A single tryptophan, the only one in the target, sits near one end of the helical surface where this binder docks. The target is a protein from Halobacillus annotated as a replicative helicase inhibitor G39P N-terminal domain-containing protein, and the sequence used here may be just one domain of it. The binder is a 71-residue minibinder that meets it with two helices. All structures and effects on binding described here are computed, and none is measured.

Target sequence: MKYDEAVEVLETMEELFNGKFKITKRKLDVFVPELERMAFIPVMEKLFDYAVVHPFPPTLSDIAVYEPKPNDHLEKMRQWDEEAAKVPEETKRLFEEKFNELLRKVSK

Starting binder sequence: SKAEILEAGLRLKRDFDRFMDGIDRDRKAISKISDLKIHKKKMETLMRIYDEGAAIFFAELMYLIELADAQ

Predicted complex (target, then binder):
Amino acid sequence: MKYDEAVEVLETMEELFNGKFKITKRKLDVFVPELERMAFIPVMEKLFDYAVVHPFPPTLSDIAVYEPKPNDHLEKMRQWDEEAAKVPEETKRLFEEKFNELLRKVSK
Amino acid sequence: SKAEILEAGLRLKRDFDRFMDGIDRDRKAISKISDLKIHKKKMETLMRIYDEGAAIFFAELMYLIELADAQ
Repeated sequence: MKYDEAVEVLETMEELFNGKFKITKRKLDVFVPELERMAFIPVMEKLFDYAVVHPFPPTLSDIAVYEPKPNDHLEKMRQWDEEAAKVPEETKRLFEEKFNELLRKVSK
Repeated sequence: SKAEILEAGLRLKRDFDRFMDGIDRDRKAISKISDLKIHKKKMETLMRIYDEGAAIFFAELMYLIELADAQ
């Protein structure tokens, strides 16, 4: 889920468990990274289901529904291909600079 | 002589440009391969060829610059 969705999960927890769960900077730093690995709608569904029968806030494990991971190989390959494209352009630039140095030296 | 160094430098530049154009063409062709195992293996091989070739071209260019400094 996106950052804004993760914040909404935490805000919903604060509303559902008023006085027992408060959003702090430290909780954002701990909870949001893990929530971003989860699926928003299923997590919200579990949170509401949990709140019906429990008077105290859940742990993340109580409401976690992780997204099916996209094929990591495809995304890693796309990122790797993108990085590989940048290297040849820099190499051409560096070679041209050195070649121009050679030209200046042999024309004197 | 400086003229001989210039001629060698011009040949080196032409060969370098051809080499880099070949790397770019092969990289683009590999990026279209949908088989992930083949894609990864071919790209790794290409990058190794690129690394080794670029090092040689730079070493040769640096040698020509050294020769020019000695003139």

On the target, the tryptophan is Trp80, with His73, Met77 and Asp81 nearby. The site continues past Ala84, Pro88 and Thr91 to a largely hydrophobic stretch formed by Phe95, Phe99, Leu102 and Val106, which is bordered by lysines and glutamates. Every change below is made in the binder, and each design is compared with its parent, the best design up to that point.

## Design 1: F16S and L61A

The predicted outcome of F16S with L61A is a loss of binding. In the parent, Phe16 on the first helix lies against the target's Thr91, Lys92 and Phe95, while Leu61 on the second meets Phe95, Lys98, Phe99 and Leu102. The variant cannot be placed reliably on the target. Shrinking both side chains probably strips too much hydrophobic cover from Phe95, though the blame cannot be divided between them. The parent stays.

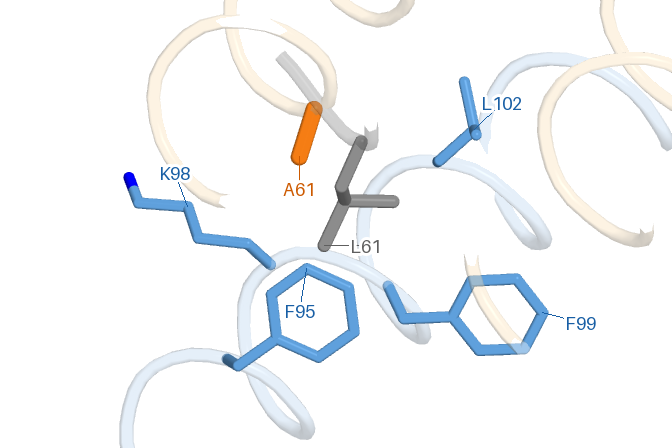
L61A beside the target's Phe95, Lys98, Phe99 and Leu102, with the old side chain gray, the new one orange and target residues blue. Dashes in these pictures mark polar contacts in a single prediction; the description keeps to bonds found in a majority of the models.

## Design 2: K2R and L12V

The variant with K2R and L12V is predicted to bind about as well as the parent. Near the start of the first helix, Arg2 does what lysine did, touching the target's Val106 and hydrogen bonding to the backbone of Lys108. The shorter Val12 only grazes the target's Phe95, and the binder's Met43 loses contact with Trp80 on the target. These small losses appear tolerable, but neither change is kept.

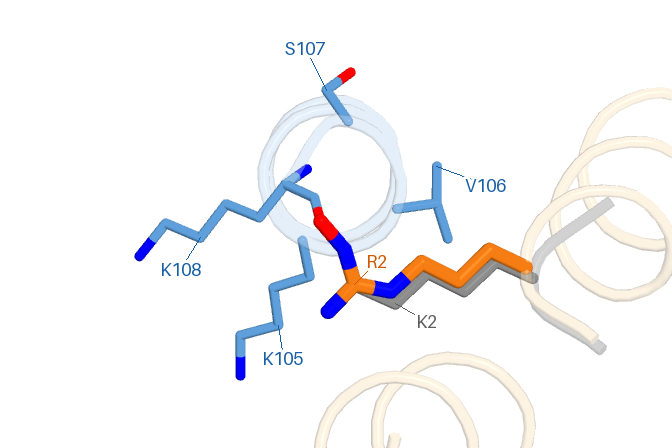
K2R near the target's Lys105, Val106, Ser107 and Lys108.

## Design 3: K2P

Relative to the parent, K2P gives a roughly equivalent binder in the prediction. Proline cannot donate the hydrogen bond that Lys2 makes to the backbone of the target's Lys108, and it hardly reaches Val106. That bond, at the very end of the target chain, therefore seems to contribute little. Lys2 stays.

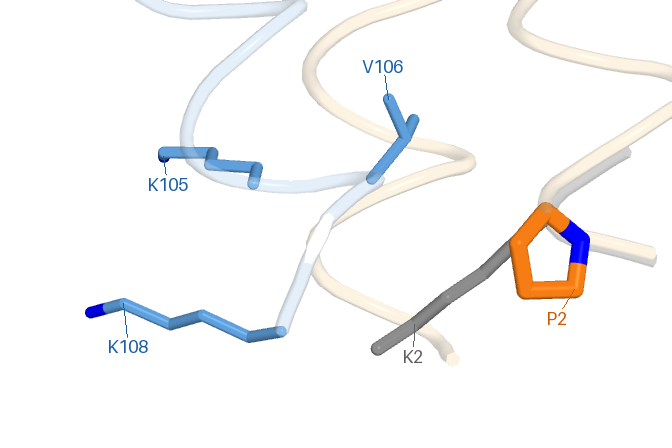
K2P near the target's Lys105, Val106 and Lys108.

## Design 4: L36Y and A54Y

With L36Y and A54Y, both in the second helix, predicted affinity holds. Tyr36 meets the same target residues as leucine, His73 and Met77. Tyr54 rests against the target's Thr91, which alanine only brushed, but the binder's Phe58 loses its own contact there. The added bulk seems to trade one contact for another, and the parent is unchanged.

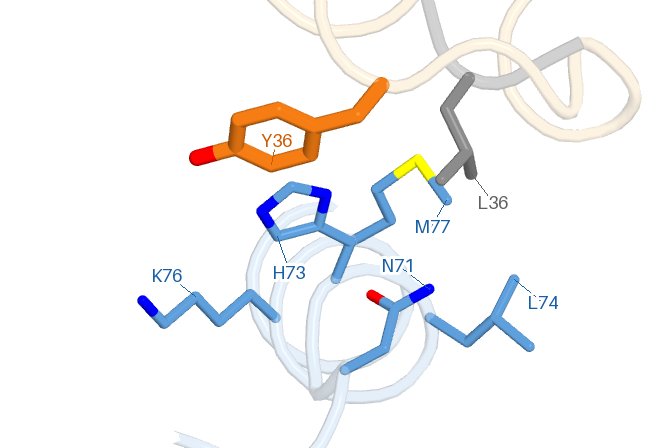
L36Y among the target's His73, Leu74, Lys76 and Met77.

## Design 5: G9A and F58L

On this prediction, G9A with F58L makes little difference to binding. Ala9, like glycine, lies just within reach of the target's Phe99 and Leu102. Leu58 keeps the contacts with the target's Leu94 and Phe95 but gives up Thr91. The binder's Met20, Leu61 and Ile65 also lose touch with Thr91, Leu102 and Lys105, respectively. A smaller hydrophobic side chain appears sufficient at position 58, but the pair is not adopted.

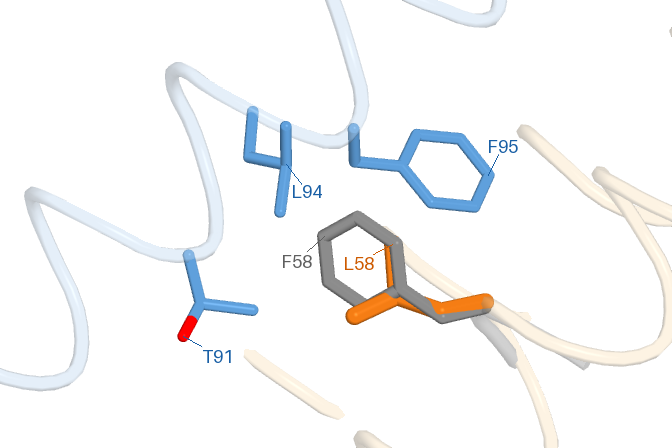
F58L beside the target's Thr91, Leu94 and Phe95.

## Design 6: G9Y and A68W

G9Y with A68W is a large predicted regression from the parent. The binder's Gly9 and Ala68 sit at the edge of contact, the former facing the target's Phe99 and Leu102 and the latter Leu102, Lys105 and Val106. With both enlarged, no dependable arrangement of the complex emerges. The small residues may be what lets the helices approach closely, so that one or both rings act as a wedge. Both changes are dropped.

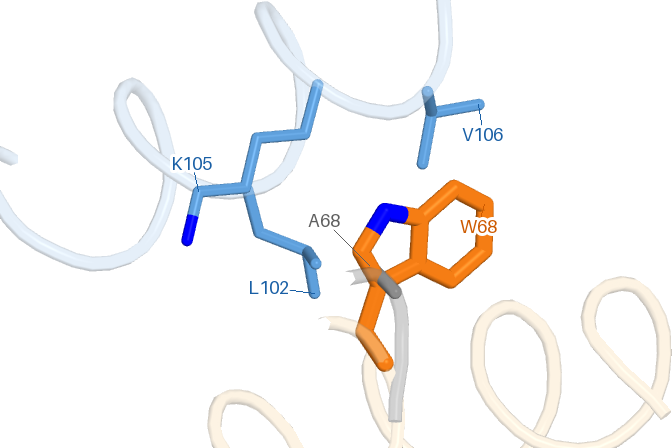
A68W facing the target's Leu102, Lys105 and Val106.

## Design 7: L6I and R27W

The outcome of L6I with R27W, both in the first helix, is essentially no change in predicted binding. Ile6 touches the target's Val106 as leucine did, and Trp27 covers Ala84 and Ala85 as arginine did. Those alanines offer only methyl groups, which an arginine's long stem may cover as adequately as a ring. The parent stands.

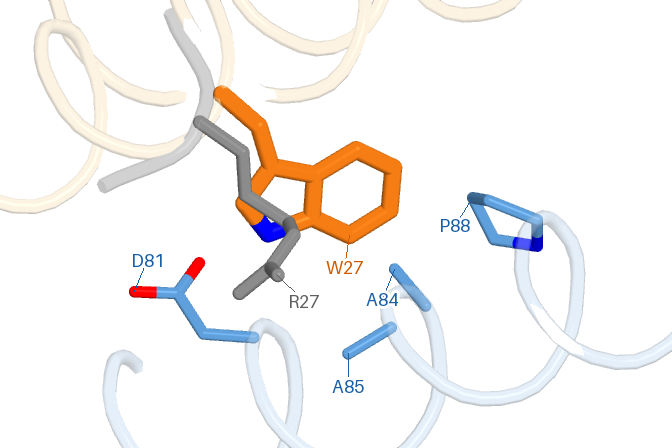
R27W near the target's Asp81, Ala84, Ala85 and Pro88.

## Design 8: L10W and A54S

The variant carrying L10W and A54S is modelled as about the parent's equal. Leu10, on the first helix, scarcely reaches the target's Phe99, whereas Trp10 lies against both Phe99 and Leu103. Ser54 stays as marginal to the target's Thr91 as alanine was. There is evidently room for a large ring at position 10, yet the pair brings no benefit and is set aside.

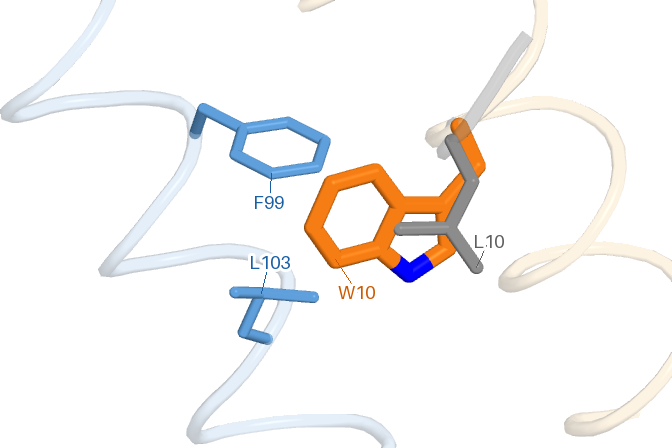
L10W beside the target's Phe99 and Leu103.

## Design 9: L6I and M43F

Relative to the parent, L6I with M43F leaves the binder about equivalent in predicted strength. Ile6 again preserves the contact with the target's Val106. On the second helix, Phe43 keeps methionine's contact with the target's Trp80 and extends to Ala84. An aromatic ring fits here without apparent advantage, so the parent remains.

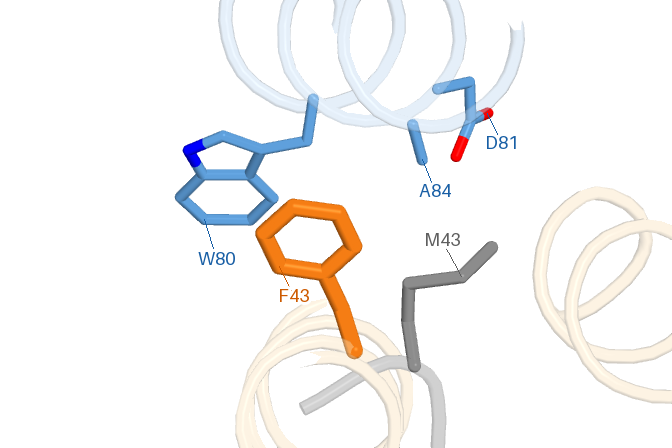
M43F near the target's Trp80, Asp81 and Ala84.

## Design 10: L61F

As a result of L61F, predicted affinity decreases. Leu61 nestles among the target's Phe95, Lys98, Phe99 and Leu102, and with phenylalanine in its place the docking becomes uncertain. Because this change is made alone, the loss belongs to position 61. Both residues are hydrophobic, so shape is the likely cause, with a rigid ring fitting poorly where a branched chain sits well. Leu61 is retained.

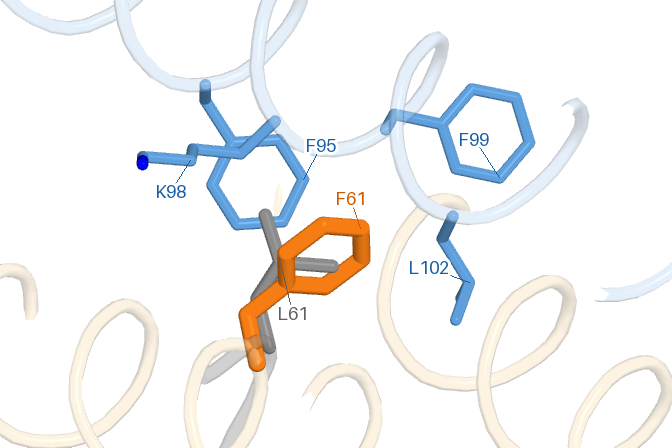
L61F among the target's Phe95, Lys98, Phe99 and Leu102.

## Design 11: L36F and M43L

On this prediction, L36F with M43L makes binding stronger. Phe36 keeps leucine's contacts with the target's His73 and Met77 and adds Lys76 and Trp80. Leu43 touches the target's Ala84 as well as Trp80. The two side chains now share the tryptophan, and better hydrophobic enclosure of its ring is a plausible source of the gain. Tyr36 in design 4 did not reach that far. Neither change is tested alone, so the credit is joint, and this design becomes the parent.

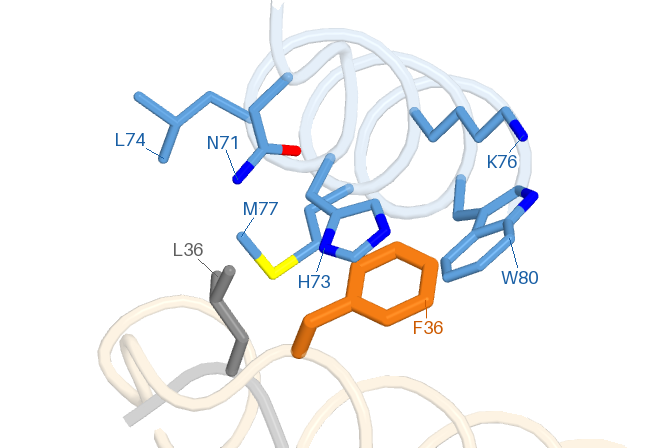
L36F among the target's His73, Lys76, Met77 and Trp80.

## Design 12: K13L

K13L registers as no real change from the parent in predicted binding. On the first helix, Leu13 keeps lysine's contacts with the target's Phe95 and Phe99 but cannot form its salt bridge to Glu96. Elsewhere, the binder's Asp24 and Ile65 pick up the target's Pro88 and Glu101, respectively. The salt bridge looks dispensable as long as a nonpolar chain still covers the rings. Lys13 stays.

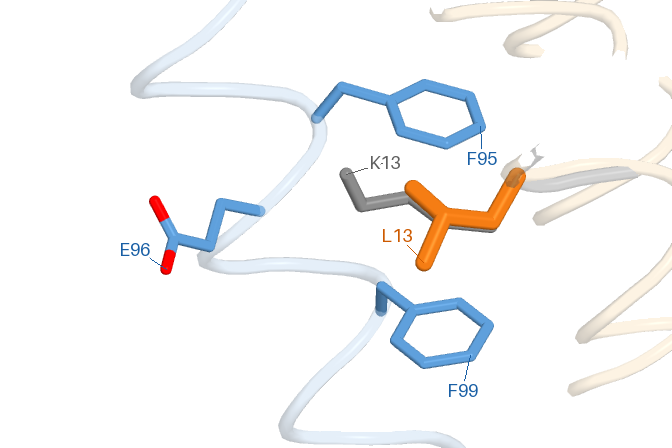
K13L beside the target's Phe95, Glu96 and Phe99.

## Design 13: S34P and L43E

The computed outcome of S34P with L43E is weaker binding. Pro34, in the loop between the binder's helices, only skims the target's Met77, as serine did. Glu43 gives up leucine's contacts with the target's Trp80 and Ala84 and brings a negative charge near Asp81. The binder's Phe36 also loses Lys76, and its Asp24 lies close to the like-charged Glu89 of the target. Burdening a hydrophobic patch with an acid is the likelier cause, although proline may also disturb the loop. The parent is kept.

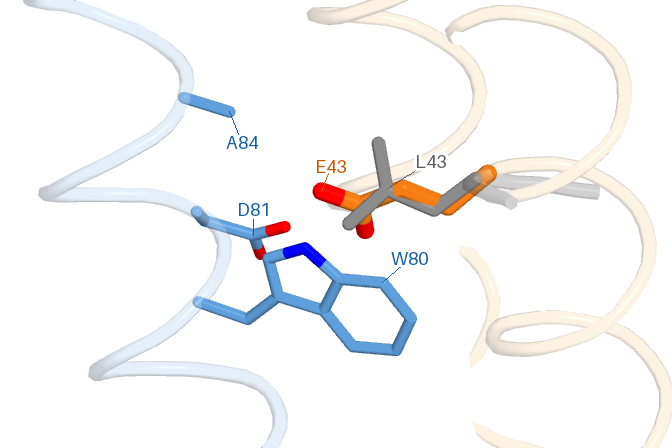
L43E near the target's Trp80, Asp81 and Ala84.

## Design 14: F36E and H39R

The variant with F36E and H39R is predicted to be a far worse binder than the parent. Phe36 had covered the target's His73, Lys76, Met77 and Trp80, while His39 touched Met77 and hydrogen bonded to Asp81. Neither replacement holds a lasting contact, the binder shifts on the target, and its Lys40 comes away from Trp80. Charged side chains probably suit this patch poorly, though their separate effects are unknown. Both are discarded.

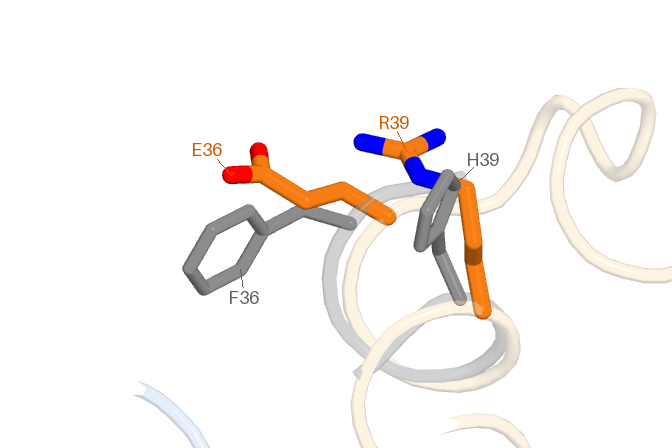
F36E and H39R, with the old binder laid onto the new pose and no target residue close enough to be drawn.

## Design 15: H39F

Relative to the parent, H39F yields a binder of similar predicted strength. Phe39 loses the hydrogen bond to the target's Asp81, keeps Met77 and gains Trp80. Meanwhile the binder's Arg27 forms a salt bridge with Asp81, and its Phe36 loses the target's Lys76. These exchanges may cancel out, suggesting that either ring can serve at this position. His39 is kept.

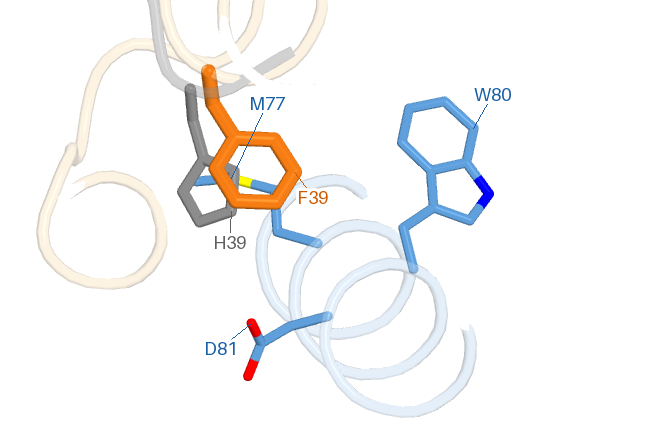
H39F beside the target's Met77, Trp80 and Asp81.

## Design 16: D69Q

With D69Q, modelled affinity holds. Near the end of the second helix, Gln69 still touches the target's Lys105 but lacks the charge for aspartate's salt bridge. The binder's Ile65 gains a contact with the target's Glu101. An ion pair at the rim competes with water, which may explain why losing it costs so little. The change is not carried forward.

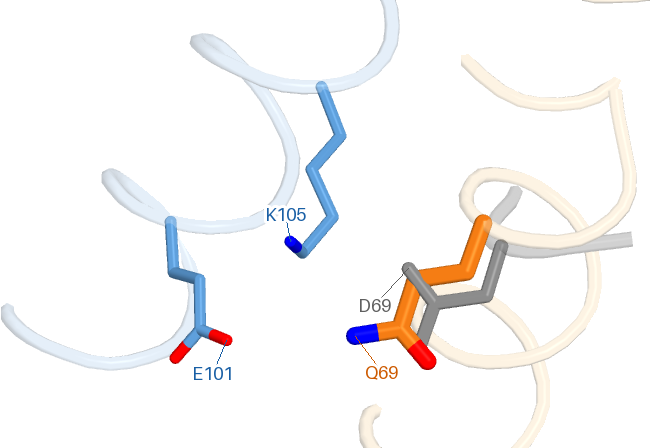
D69Q near the target's Glu101 and Lys105.

## Design 17: K13N and L64P

On this prediction, K13N with L64P makes binding much weaker. In the parent, Lys13 lies against the target's Phe95 and Phe99 and pairs with Glu96, while Leu64 touches Leu102. The variant has no trustworthy placement on the target. Design 12 argues against the lost salt bridge as the cause. More likely, proline disrupts the second helix, the short polar asparagine leaves the target's rings exposed, or both. The parent stays.

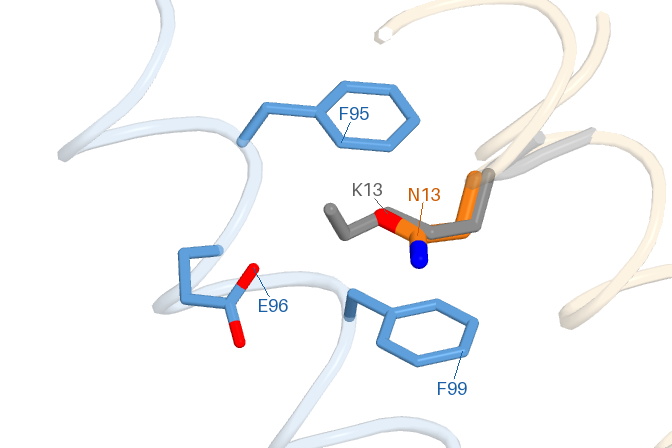
K13N near the target's Phe95, Glu96 and Phe99, with the variant laid onto the earlier design's pose.

## Design 18: K2R and S31E

K2R with S31E is a predicted improvement on the parent. In this parent Lys2 touches only the target's Val106, and Arg2 instead hydrogen bonds to the backbone of Lys108. Late in the first helix, Glu31 makes fuller contact than serine with the target's Asp81, although the two carry the same charge. The contacts do not readily explain the gain, particularly as K2R brought none when paired with L12V in design 2. Both changes pass into the new parent.

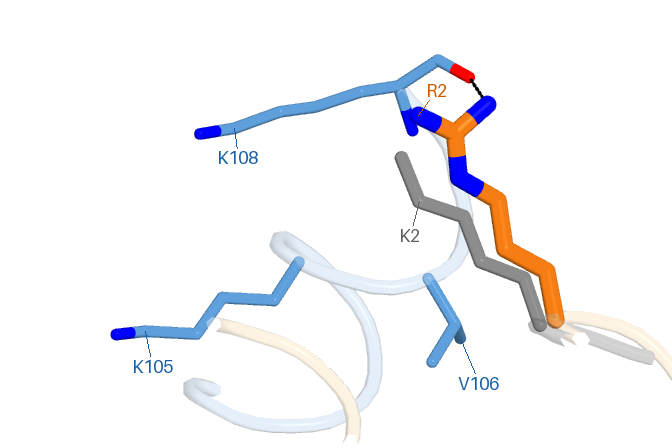
K2R near the target's Lys105, Val106 and Lys108.

## Design 19: Y50H

The predicted outcome of Y50H is an improvement in binding. Midway along the second helix, His50 keeps tyrosine's contact and hydrogen bond with the target's Thr91, but rests against Pro88 instead of Val87. The binder's Asp24 also comes near the target's Glu89, a like-charge pairing that does not prevent the gain. The smaller ring may fit this spot better while remaining able to hydrogen bond. The change is kept.

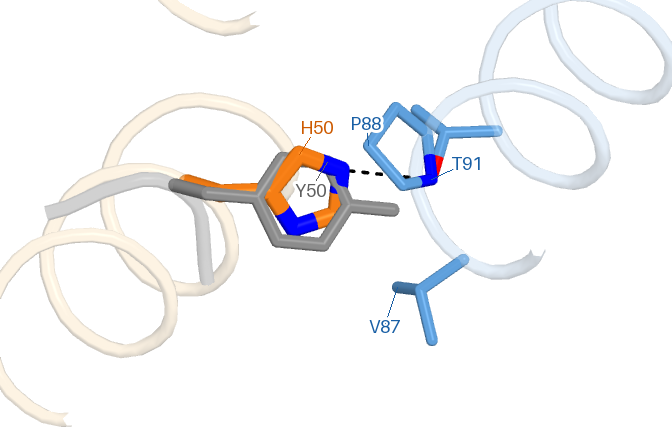
Y50H beside the target's Val87, Pro88 and Thr91.

## The final design

Design 19 is the best overall, carrying K2R, S31E, L36F, M43L and Y50H. It is predicted to bind far better than the starting binder, and its interface is modelled with confidence.

Final binder sequence: SRAEILEAGLRLKRDFDRFMDGIDRDRKAIEKISDFKIHKKKLETLMRIHDEGAAIFFAELMYLIELADAQ

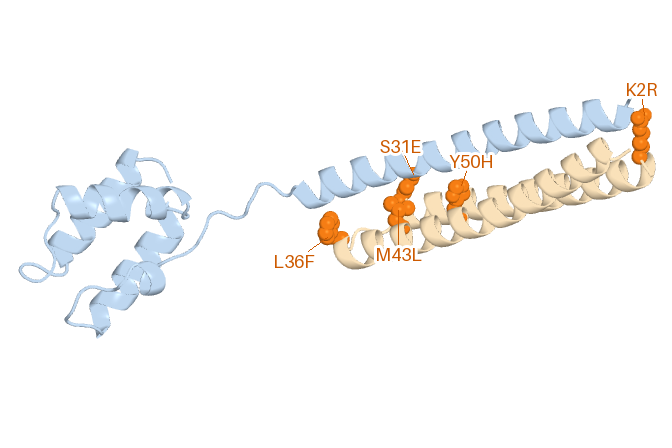
The whole final complex, with the target pale blue, the binder pale orange and the side chains that differ from the start as orange spheres.

## What this target wants

The predictions favor a binder that covers two hydrophobic patches. Around the target's Met77 and Trp80, the preferred combination is phenylalanine at binder position 36 and leucine at 43, with histidine or phenylalanine at 39. Around the target's Phe95, Phe99 and Leu102, they favor keeping leucine at binder position 61, where even phenylalanine does worse. It is supported by Phe16, Leu64, a hydrophobic residue at 58 and a side chain with nonpolar length at 13, though most of that evidence comes from paired changes. Between the patches, histidine is preferred to tyrosine at position 50, hydrogen bonded to the target's Thr91.

The rim appears more forgiving. The salt bridges from binder positions 13 and 69 and the hydrogen bond from position 2 can each go with little predicted cost, and extra aromatic bulk at 10, 27 or 54 earns nothing in the pairs tried. Arg2 and Glu31 are favored together, for reasons that remain unclear.

The predictions argue against acids at binder positions 36 and 43, large rings at 9 and 68 together, shrinking 16 and 61 together, and proline within the second helix. Each of these warnings rests on a pair of changes, so the individual causes are inferred.